Mutating a minibinder against an MftR C-terminal domain

A phenylalanine lies amid a hydrophobic patch, bordered by charged side chains, on the helices of our target, an MftR C-terminal domain-containing protein from Microbacteriaceae.

The target sequence: MHAAGTYFDRDKRPFSRARQTIIEADPALQERELGKLATLKIHLGALLRDRGVPEPAATIAAETAVTVFHLTFQRWIAPGEERSFEDIASERLDALASLVHPVR

The starting binder, 92 residues long: MAEKLTREEKEEIFEEDDLDWLLMALAIVARAVRLKSLAKEYKLFKRIVKKARKLSKKKRKKVRKKLLKMFSNGGFVSVEELEELLEEIEEE

Predicted starting complex, target first:
């Protein structure tokens, strides 16, 4: 009777879709959403530096990760999308890797 | 029902996914830079977020504030701090 995985994913996406509708209707919340993304970059950058990633790589990695997250999130909540967040994120990371390290 | 929300309800909805966003972004950066030194922290963070969902709204907000503070300016996220928070959640 354990449904933790299903319960976890089931509630998050419908909630996130509803949340996004509310934010899109409120310019003040839209501005705050951008602030959340900026704060997330700062946090991830600090964490990477603490773990020995030097600048500028730490900043670049943090900026890139938040961009991939945001693009993934936007696709994940799109109408009709049923793939997991993880699958969509993997697709985005693979696309980025292909641009940076082209396969011959 | 979403159209008839009070200001307080809108604020709660806006803040509710803060931990989820941090968790998802952390998973992406750890994978992107192959940072193995974050594996224990990520697992503990994920457990904390999952357990927090079962808490009352008030207790969830308290946990959210503590986790975000660990990541704030100059904050350091450690296995010890995450283990202490997880233990605190289990006591509540």
């Amino acid at each position: 009777m354990h449904a933790a995985g299903t319960y976890f994913d089931r509630d998050k996406r419908p909630f996130s879709r509803a949340r996004q509708t509310i934010i899109e209707a409120d310019p003040a919340l839209q501005e705050r959403e951008l602030g959340k993304l900026a704060t997330l970059k700062i946090h991830l950058g600090a964490l990477l530096r603490d773990r020995g990633v030097p600048e500028p790589a730490a900043t670049i990695a943090a900026e890139t990760a938040v961009t991939v997250f945001h693009l993934t999130f936007q696709r994940w909540i799109a109408p009709g999308e049923e793939r997991s967040f993880e699958d969509i994120a993997s697709e985005r990371l693979d696309a980025l890797a292909s641009l940076v390290h082209p396969v011959r | 029902m979403a159209e008839k929300l009070t200001r307080e309800e809108k604020e709660e909805i806006f803040e509710e996914d803060d931990l989820d966003w941090l968790l998802m972004a952390l998973a992406i950066v750890a994978r992107a830079v192959r940072l193995k030194s974050l594996a224990k922290e990520y697992k503990l963070f994920k457990r904390i977020v999952k357990k927090a969902r079962k808490l009352s709204k008030k207790k969830r907000k308290k946990v959210r504030k503590k986790l975000l503070k660990m990541f704030s300016n100059g904050g350091f996220v450690s296995v010890e701090e995450l283990e202490e928070l997880l233990e605190e959640i289990e006591e509540e």

That phenylalanine is target Phe69, and the binder's first helix covers it with Trp21, Met24, Ala25 and Ile28. The binder's second and third helices reach toward target Arg51 and His43. All structures here are computed, and each effect comes from comparing predicted interfaces, with nothing measured. Each candidate is built on the best design so far, which we call the baseline.

1. Leu5Ala and Arg31Glu come together. Binder Leu5, in the opening loop, rests on target Ile22, while Arg31, in the first helix, hydrogen-bonds to target Ser90 and lies against Leu93. With these mutations, the binder is predicted to bind far less strongly, and the baseline stays. No reliable bound arrangement emerges. The shorter, oppositely charged glutamate may be unable to replace arginine, but the trimmed leucine could also be responsible.

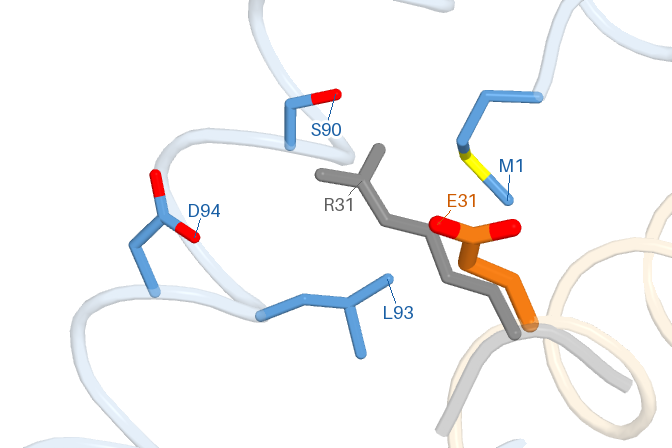
Arg31Glu near target Ser90, Leu93 and Asp94, with the old side chain gray, the new one orange and target residues blue. Only one of the repeated predictions is pictured each time, with dashes for its possible hydrogen bonds; only those that persist from model to model count as bonds in the text.

2. Trp21Met replaces a first-helix ring that spans target Glu33, Lys36, Leu37, Phe69 and Phe73. In the modelled complex, this candidate binds less favorably than the baseline and is dropped. Methionine keeps target Lys36 and Phe69 and finds Leu40, but gives up Glu33, Leu37 and Phe73. A thin, flexible chain probably cannot cover this broad surface as an indole does.

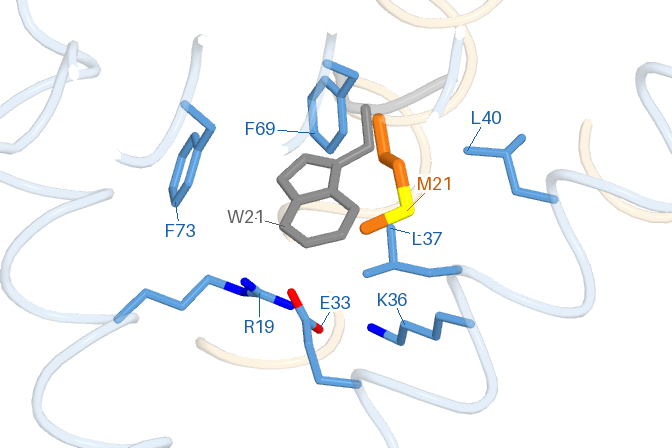
Trp21Met among target Glu33, Lys36, Leu37, Leu40, Phe69 and Phe73.

3. Glu11Tyr and Val29Trp both fall in the first helix. Binder Glu11 forms a salt bridge with target Arg32, and Val29 nestles among target Leu44, Leu48 and Ala65. Compared with the baseline, the candidate shows a large loss of predicted affinity and is discarded. Its placement is uncertain. Tryptophan may overfill the valine's space, though the removed salt bridge is another possible cause.

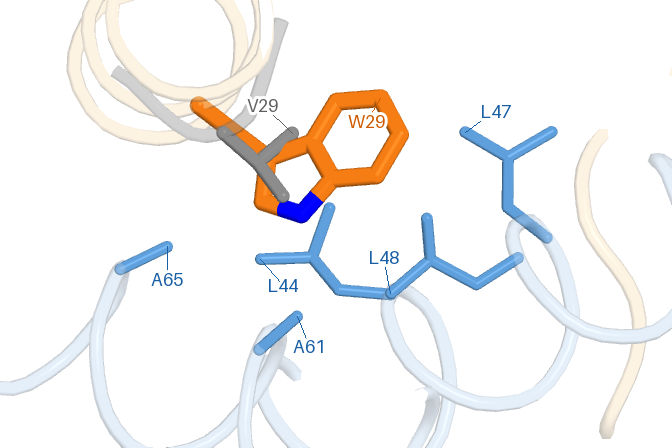
Val29Trp beside target Leu44, Leu47, Leu48, Ala61 and Ala65.

4. Arg53Gln neutralizes a second-helix residue that only grazes target Lys12. So mutated, the binder is expected to bind about as strongly, and the baseline is unchanged. Glutamine is just as marginal a neighbor of that lysine, and elsewhere binder Ile28 slips off target Leu93. The charge at this peripheral position seems to matter little.

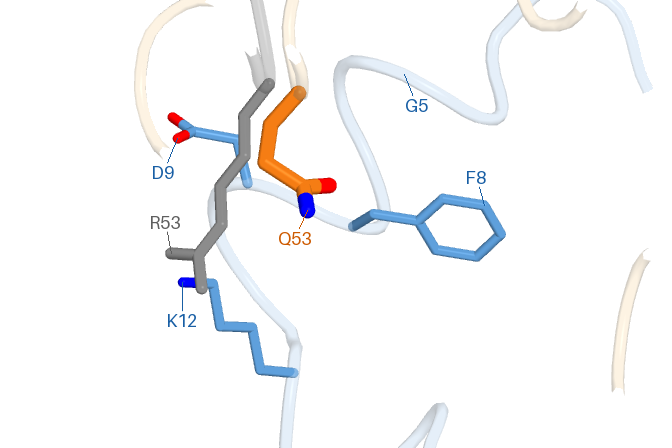
Arg53Gln with target Gly5, Phe8, Asp9 and Lys12.

5. Phe14Tyr is paired with Glu41Tyr. Binder Phe14, in the first helix, lies against target Ile23, Leu29, Arg32, Glu33 and Lys36, while Glu41, in the second, forms a salt bridge with target Arg51. In the computed complex, this candidate binds more favorably and becomes the baseline. The binder shifts position. Its Tyr14 keeps the ring's neighbors and adds hydrogen bonds to the target's Glu33 side chain and the backbone of Arg32 and Glu33. Binder Tyr41 trades the salt bridge for contact with target Leu47. Either the new hydrogen bonds or the hydrophobic cover could explain the gain.

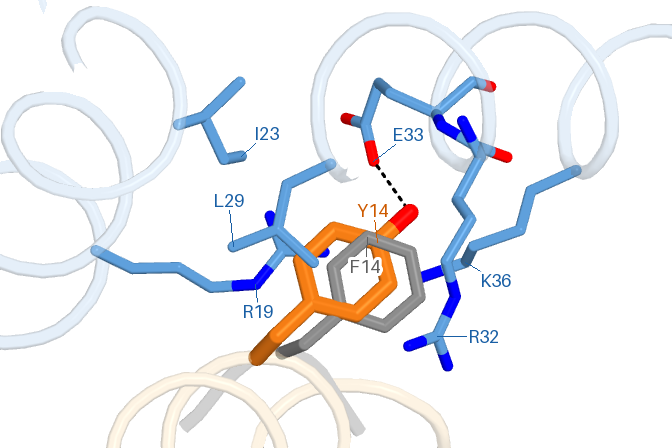
Phe14Tyr among target Arg19, Ile23, Leu29, Arg32, Glu33 and Lys36.

6. Phe71Ile alters a third-helix residue that leans on target His43 and hydrogen-bonds to it through the binder backbone. Relative to the baseline, predicted affinity is essentially unchanged, and the mutation is not kept. Isoleucine still touches the histidine but lacks the hydrogen bond, suggesting that neither that bond nor the aromatic ring is essential.

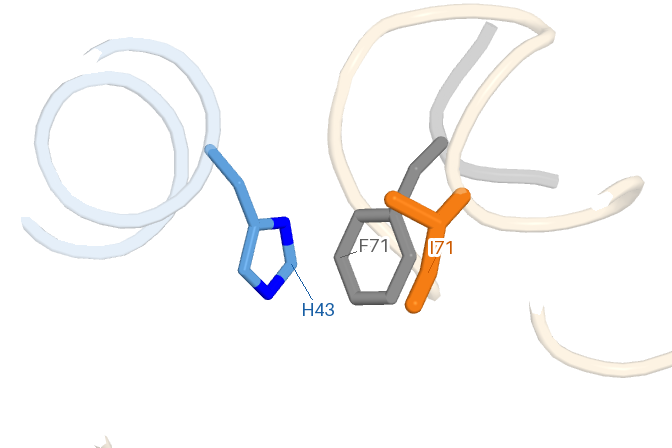
Phe71Ile next to target His43.

7. Glu11Leu, Glu15Arg, Ala25Lys and Leu26Ala all alter the first helix. Both glutamates pair with target Arg32, Ala25 sits against target Leu40 and Phe69, and Leu26 skims target Leu44 and Leu47. With this set, the binder is predicted to bind far less strongly, so the baseline stands. It adopts no dependable position. Plausibly, lysine forces a charge into the hydrophobic patch while the new arginine repels target Arg32, but the effects cannot be separated.

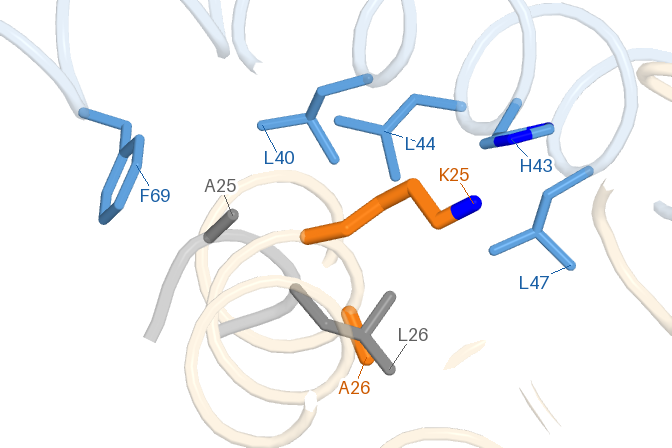
Ala25Lys and Leu26Ala, laid onto the earlier design's pose, with target Leu40, His43, Leu44, Leu47 and Phe69.

8. Val33Gly removes a side chain that touches target Leu48 from the loop after the first helix. In the modelled complex, the candidate binds far less favorably than the baseline and is set aside. Its contacts cannot be read with confidence, but here a single mutation is responsible. Glycine takes away hydrophobic contact and probably also loosens the turn between the binder's helices.

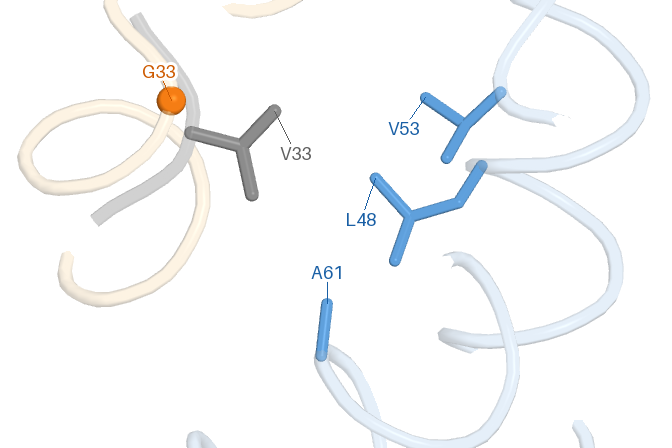
Val33Gly near target Leu48, Val53 and Ala61.

9. Tyr14Phe, Ile28Ser, Leu35His and Phe76Leu are combined. Binder Tyr14 hydrogen-bonds to target Glu33, and Ile28 sits among target Ala65, Val68, Phe69, Phe85 and Ala89. In the binder's loops, Leu35 brushes target Arg51 and Val53, and Phe76 covers target Ala46, Leu47 and Asp50. Against the baseline, computed affinity falls sharply, and none of these is retained. No convincing complex forms. A small, polar serine in a hydrophobic pocket is a natural suspect, although it is not tested alone.

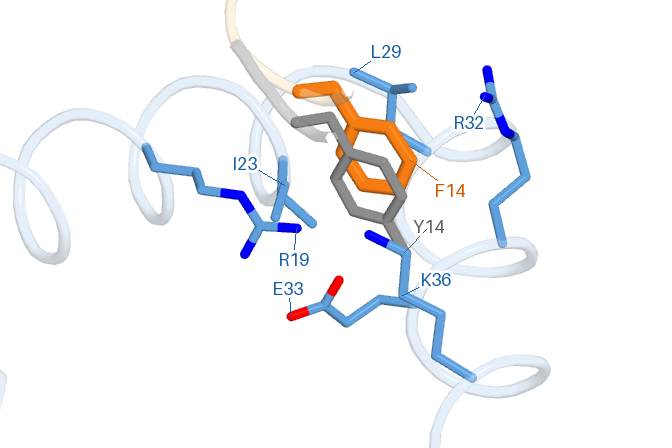
Tyr14Phe with target Arg19, Ile23, Leu29, Arg32, Glu33 and Lys36.

10. Asp17Asn accompanies Ile28Trp in the first helix. Binder Asp17 forms salt bridges with target Lys12 and Arg19, and Ile28 occupies the pocket by target Phe69 and Phe85. Mutated this way, the binder is expected to bind much more weakly, and we keep the baseline. The binding geometry is unresolved. Tryptophan may be too large for the pocket, and asparagine lacks the charge that suits the target's basic border.

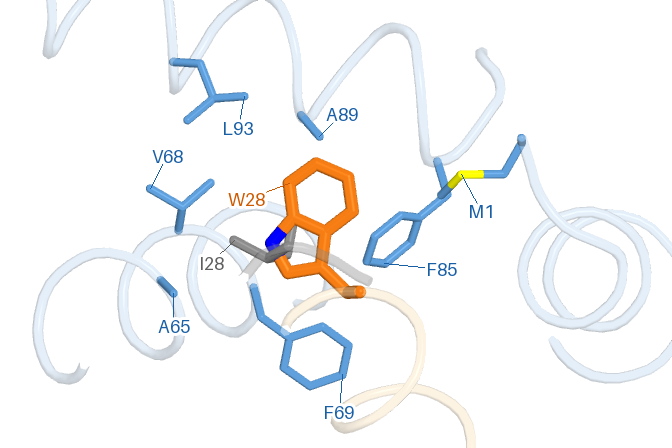
Ile28Trp among target Ala65, Val68, Phe69, Phe85, Ala89 and Leu93.

11. Lys10Arg changes a first-helix residue lying on target Ile22. In the computed complex, the candidate binds about as favorably as the baseline and is not adopted. Arginine keeps that contact and adds a salt bridge to target Asp26, while binder Glu11 loses its bridge to target Arg32. The exchange may simply cancel out.

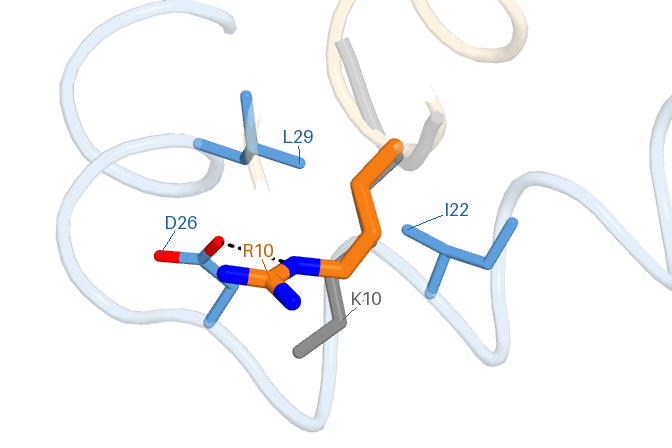
Lys10Arg beside target Ile22, Asp26 and Leu29.

12. Ala25Glu comes with Arg31Leu. Binder Ala25 faces target Leu40 and Phe69, and Arg31 engages target Ser90 and Leu93. Compared with the baseline, the pair brings a large predicted loss of affinity and is rejected. No trustworthy contacts can be assigned. Burying a carboxylate among hydrophobic residues is likely costly, and a leucine side chain cannot hydrogen-bond to the serine, so either mutation could contribute.

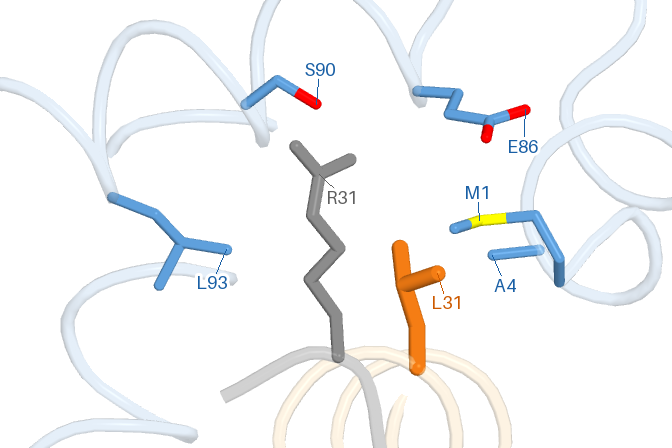
Arg31Leu near target Glu86, Ser90 and Leu93.

13. Trp21Phe and Ala25Thr lie a helical turn apart. Both old residues touch target Leu40 and Phe69, and the tryptophan also reaches target Lys36, Leu37 and Phe73. With these mutations, the binder is predicted to bind less strongly, and the baseline holds. Binder Phe21 retains only target Lys36 and Phe69, while Thr25 meets target Leu40, Leu44 and Val66 but leaves Phe69. As with methionine, reduced coverage at position 21 is a likely cause, though threonine's added bulk may share the blame.

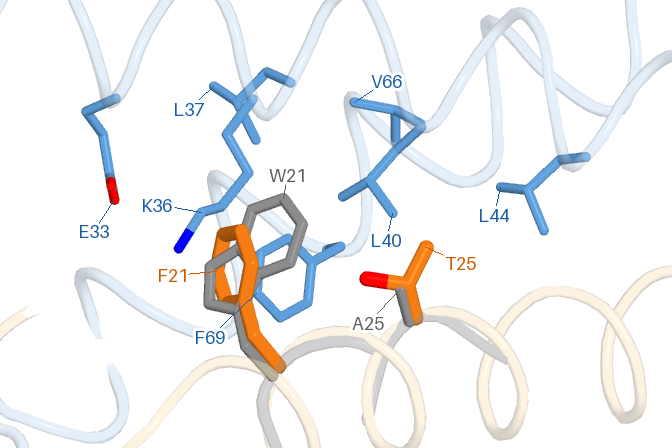
Trp21Phe and Ala25Thr with target Lys36, Leu37, Leu40, Leu44, Val66 and Phe69.

14. Phe71Gln puts a polar amide in place of the third-helix ring on target His43. In the modelled complex, this candidate binds more favorably and becomes the baseline. Glutamine itself makes no persistent contact. Elsewhere, binder Asp20 gains target Phe8, binder Tyr41 gains target Arg51, and binder Phe76 exchanges target Ala46 and Asp50 for Leu40. The benefit may be indirect, as the contacts do not clearly explain it.

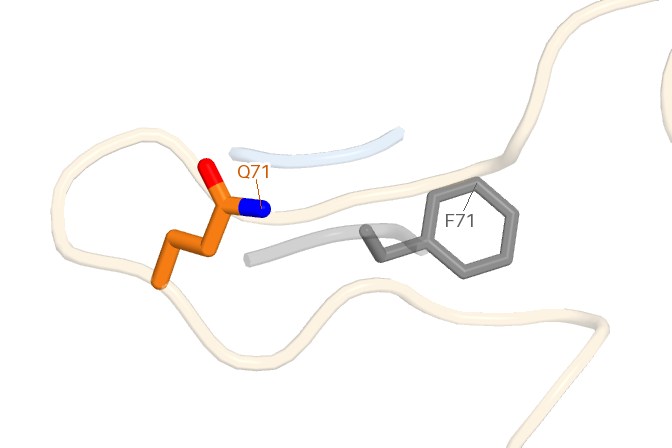
Phe71Gln, with the old binder laid onto the new pose and no target residue close enough to draw.

15. Leu38Lys introduces a charge where the second helix meets target Leu47 and Arg51. Relative to the baseline, the candidate shows a large loss of computed affinity and is dropped. Lysine finds no stable partner, and the binder shifts, with its Trp21 and Met24 both leaving target Phe73. Lysine probably suits neither the hydrophobic leucine nor the like-charged arginine opposite it.

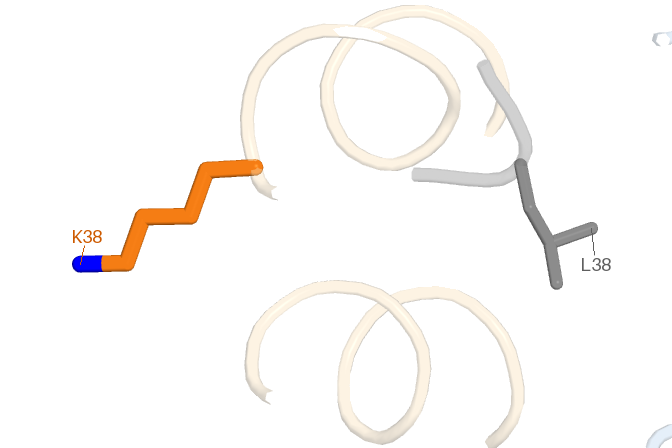
Leu38Lys, with the old binder laid onto the new pose and no target residue within drawing distance.

16. Tyr14Ala, Ala32Ile, Arg53Asn and Ser72Ala arrive together. Binder Tyr14 makes its network around target Arg32 and Glu33, and Ala32, ending the first helix, scarcely reaches target Leu93. Binder Arg53 now touches target Tyr7, while Ser72, in the third helix, has no regular partner. With all four, the binder is predicted to bind more strongly, giving a new baseline. Binder Ile32 fits against target Thr64, Ala65 and Leu93, whereas Ala14 keeps only its backbone hydrogen bond to target Arg19. Binder Asn53 and Ala72 make little or no contact, and Asp17 regains a salt bridge to target Lys36. Isoleucine plausibly helps by extending the hydrophobic face, but no mutation is isolated. The ring at position 14, for all its contacts, is dispensable in this combination.

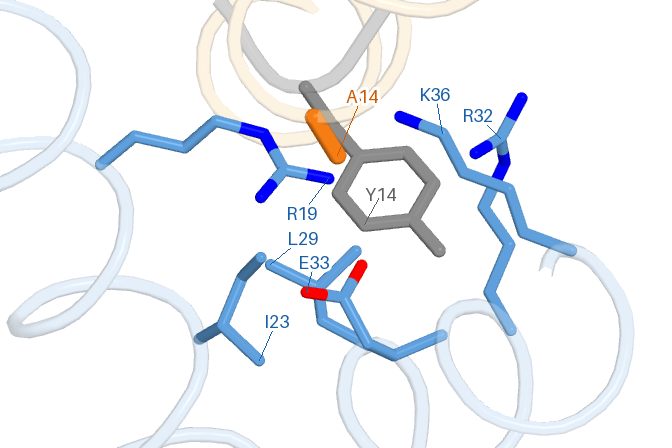
Tyr14Ala among target Arg19, Ile23, Leu29, Arg32, Glu33 and Lys36.

17. Leu35Met changes a loop residue on the fringe of target Arg51 and Val53. In the computed complex, the candidate binds about as favorably as the baseline, which stays. Methionine settles against the arginine, but this edge contact apparently adds little.

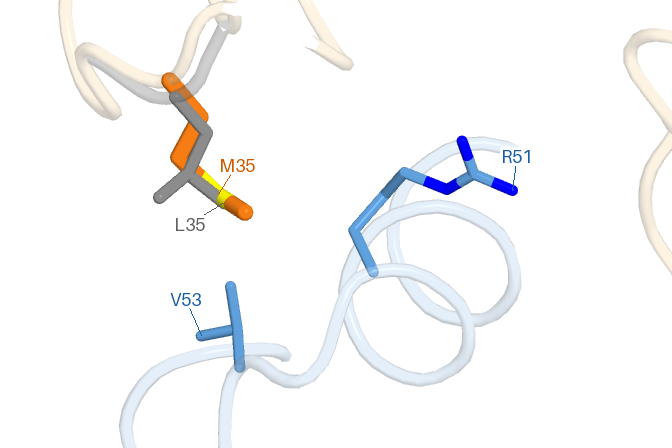
Leu35Met beside target Arg51 and Val53.

18. Glu11Arg, Ile28Leu, Arg60Ala and Phe76Leu are applied together. Binder Glu11 now just grazes target Leu29, and Ile28 contacts target Ala65, Val68, Phe69, Phe85 and Leu93. Binder Arg60, in the third helix, has no lasting contact, while Phe76 covers target His43, Ala46, Leu47 and Asp50. Compared with the baseline, predicted affinity drops, and the set is not kept. Binder Arg11 sits near the like charge of target Arg32, Leu28 holds only target Val68 and Phe69, and neither Ala60 nor Leu76 engages steadily. Repulsion, poorer pocket fit and the missing ring may all contribute.

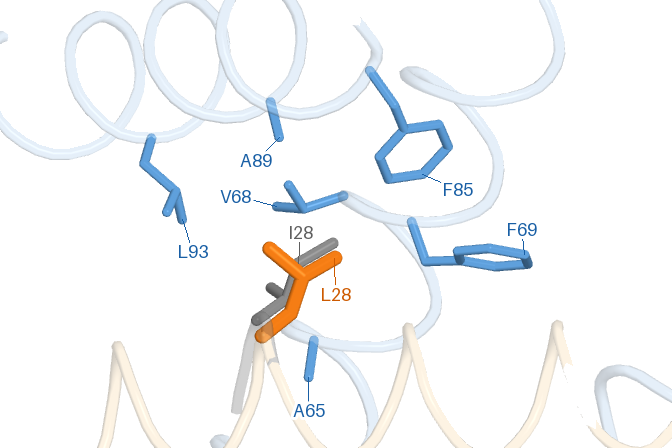
Ile28Leu among target Ala65, Val68, Phe69, Phe85, Ala89 and Leu93.

The best design is candidate 16, which has a confidently modelled interface and is predicted to bind far better than the start. It differs from the starting binder by Phe14Ala, Ala32Ile, Glu41Tyr, Arg53Asn, Phe71Gln and Ser72Ala.

Its sequence: MAEKLTREEKEEIAEEDDLDWLLMALAIVARIVRLKSLAKYYKLFKRIVKKANKLSKKKRKKVRKKLLKMQANGGFVSVEELEELLEEIEEE

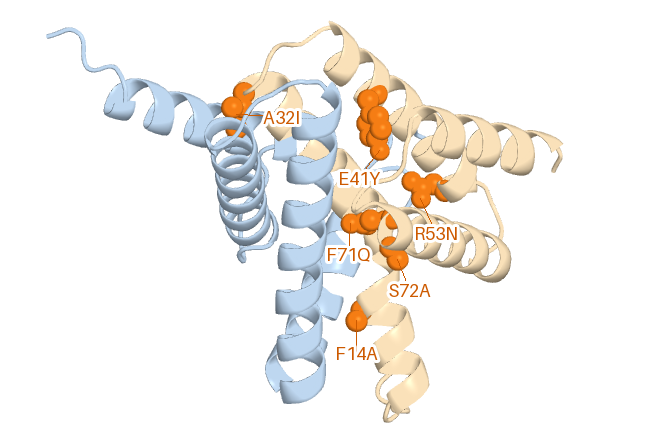
The whole final complex, with the target pale blue, the binder pale orange and side chains that differ from the start as orange spheres.

The predictions favor a closely fitted hydrophobic face on the binder's first helix, centered on target Phe69. That means a broad tryptophan at binder position 21, a small alanine at 25, and branched side chains at Ile28, Val29 and Ile32, continued beyond the helix by Val33 and Leu38. Single mutations support Trp21, Val33 and Leu38. The case for the others rests on combined changes, as it does for the binder's Tyr41 and Phe76 rings over target Leu47.

Around that face, the favored design pairs binder Glu15, Asp17, Asp18 and Asp20 with the target's basic Lys12, Arg19, Arg32 and Lys36, and keeps binder Arg31 against target Ser90. Glutamine is preferred at binder position 71 for unclear reasons, position 14 need not be aromatic, and positions 10, 35 and 53 tolerate the single substitutions tried. The predictions argue against shrinking binder Trp21, placing glycine at 33 or putting a positive charge at 38. More tentatively, they disfavor charge at 25, any reshaping of Ile28, a bulky ring at 29, and positive side chains facing target Arg32.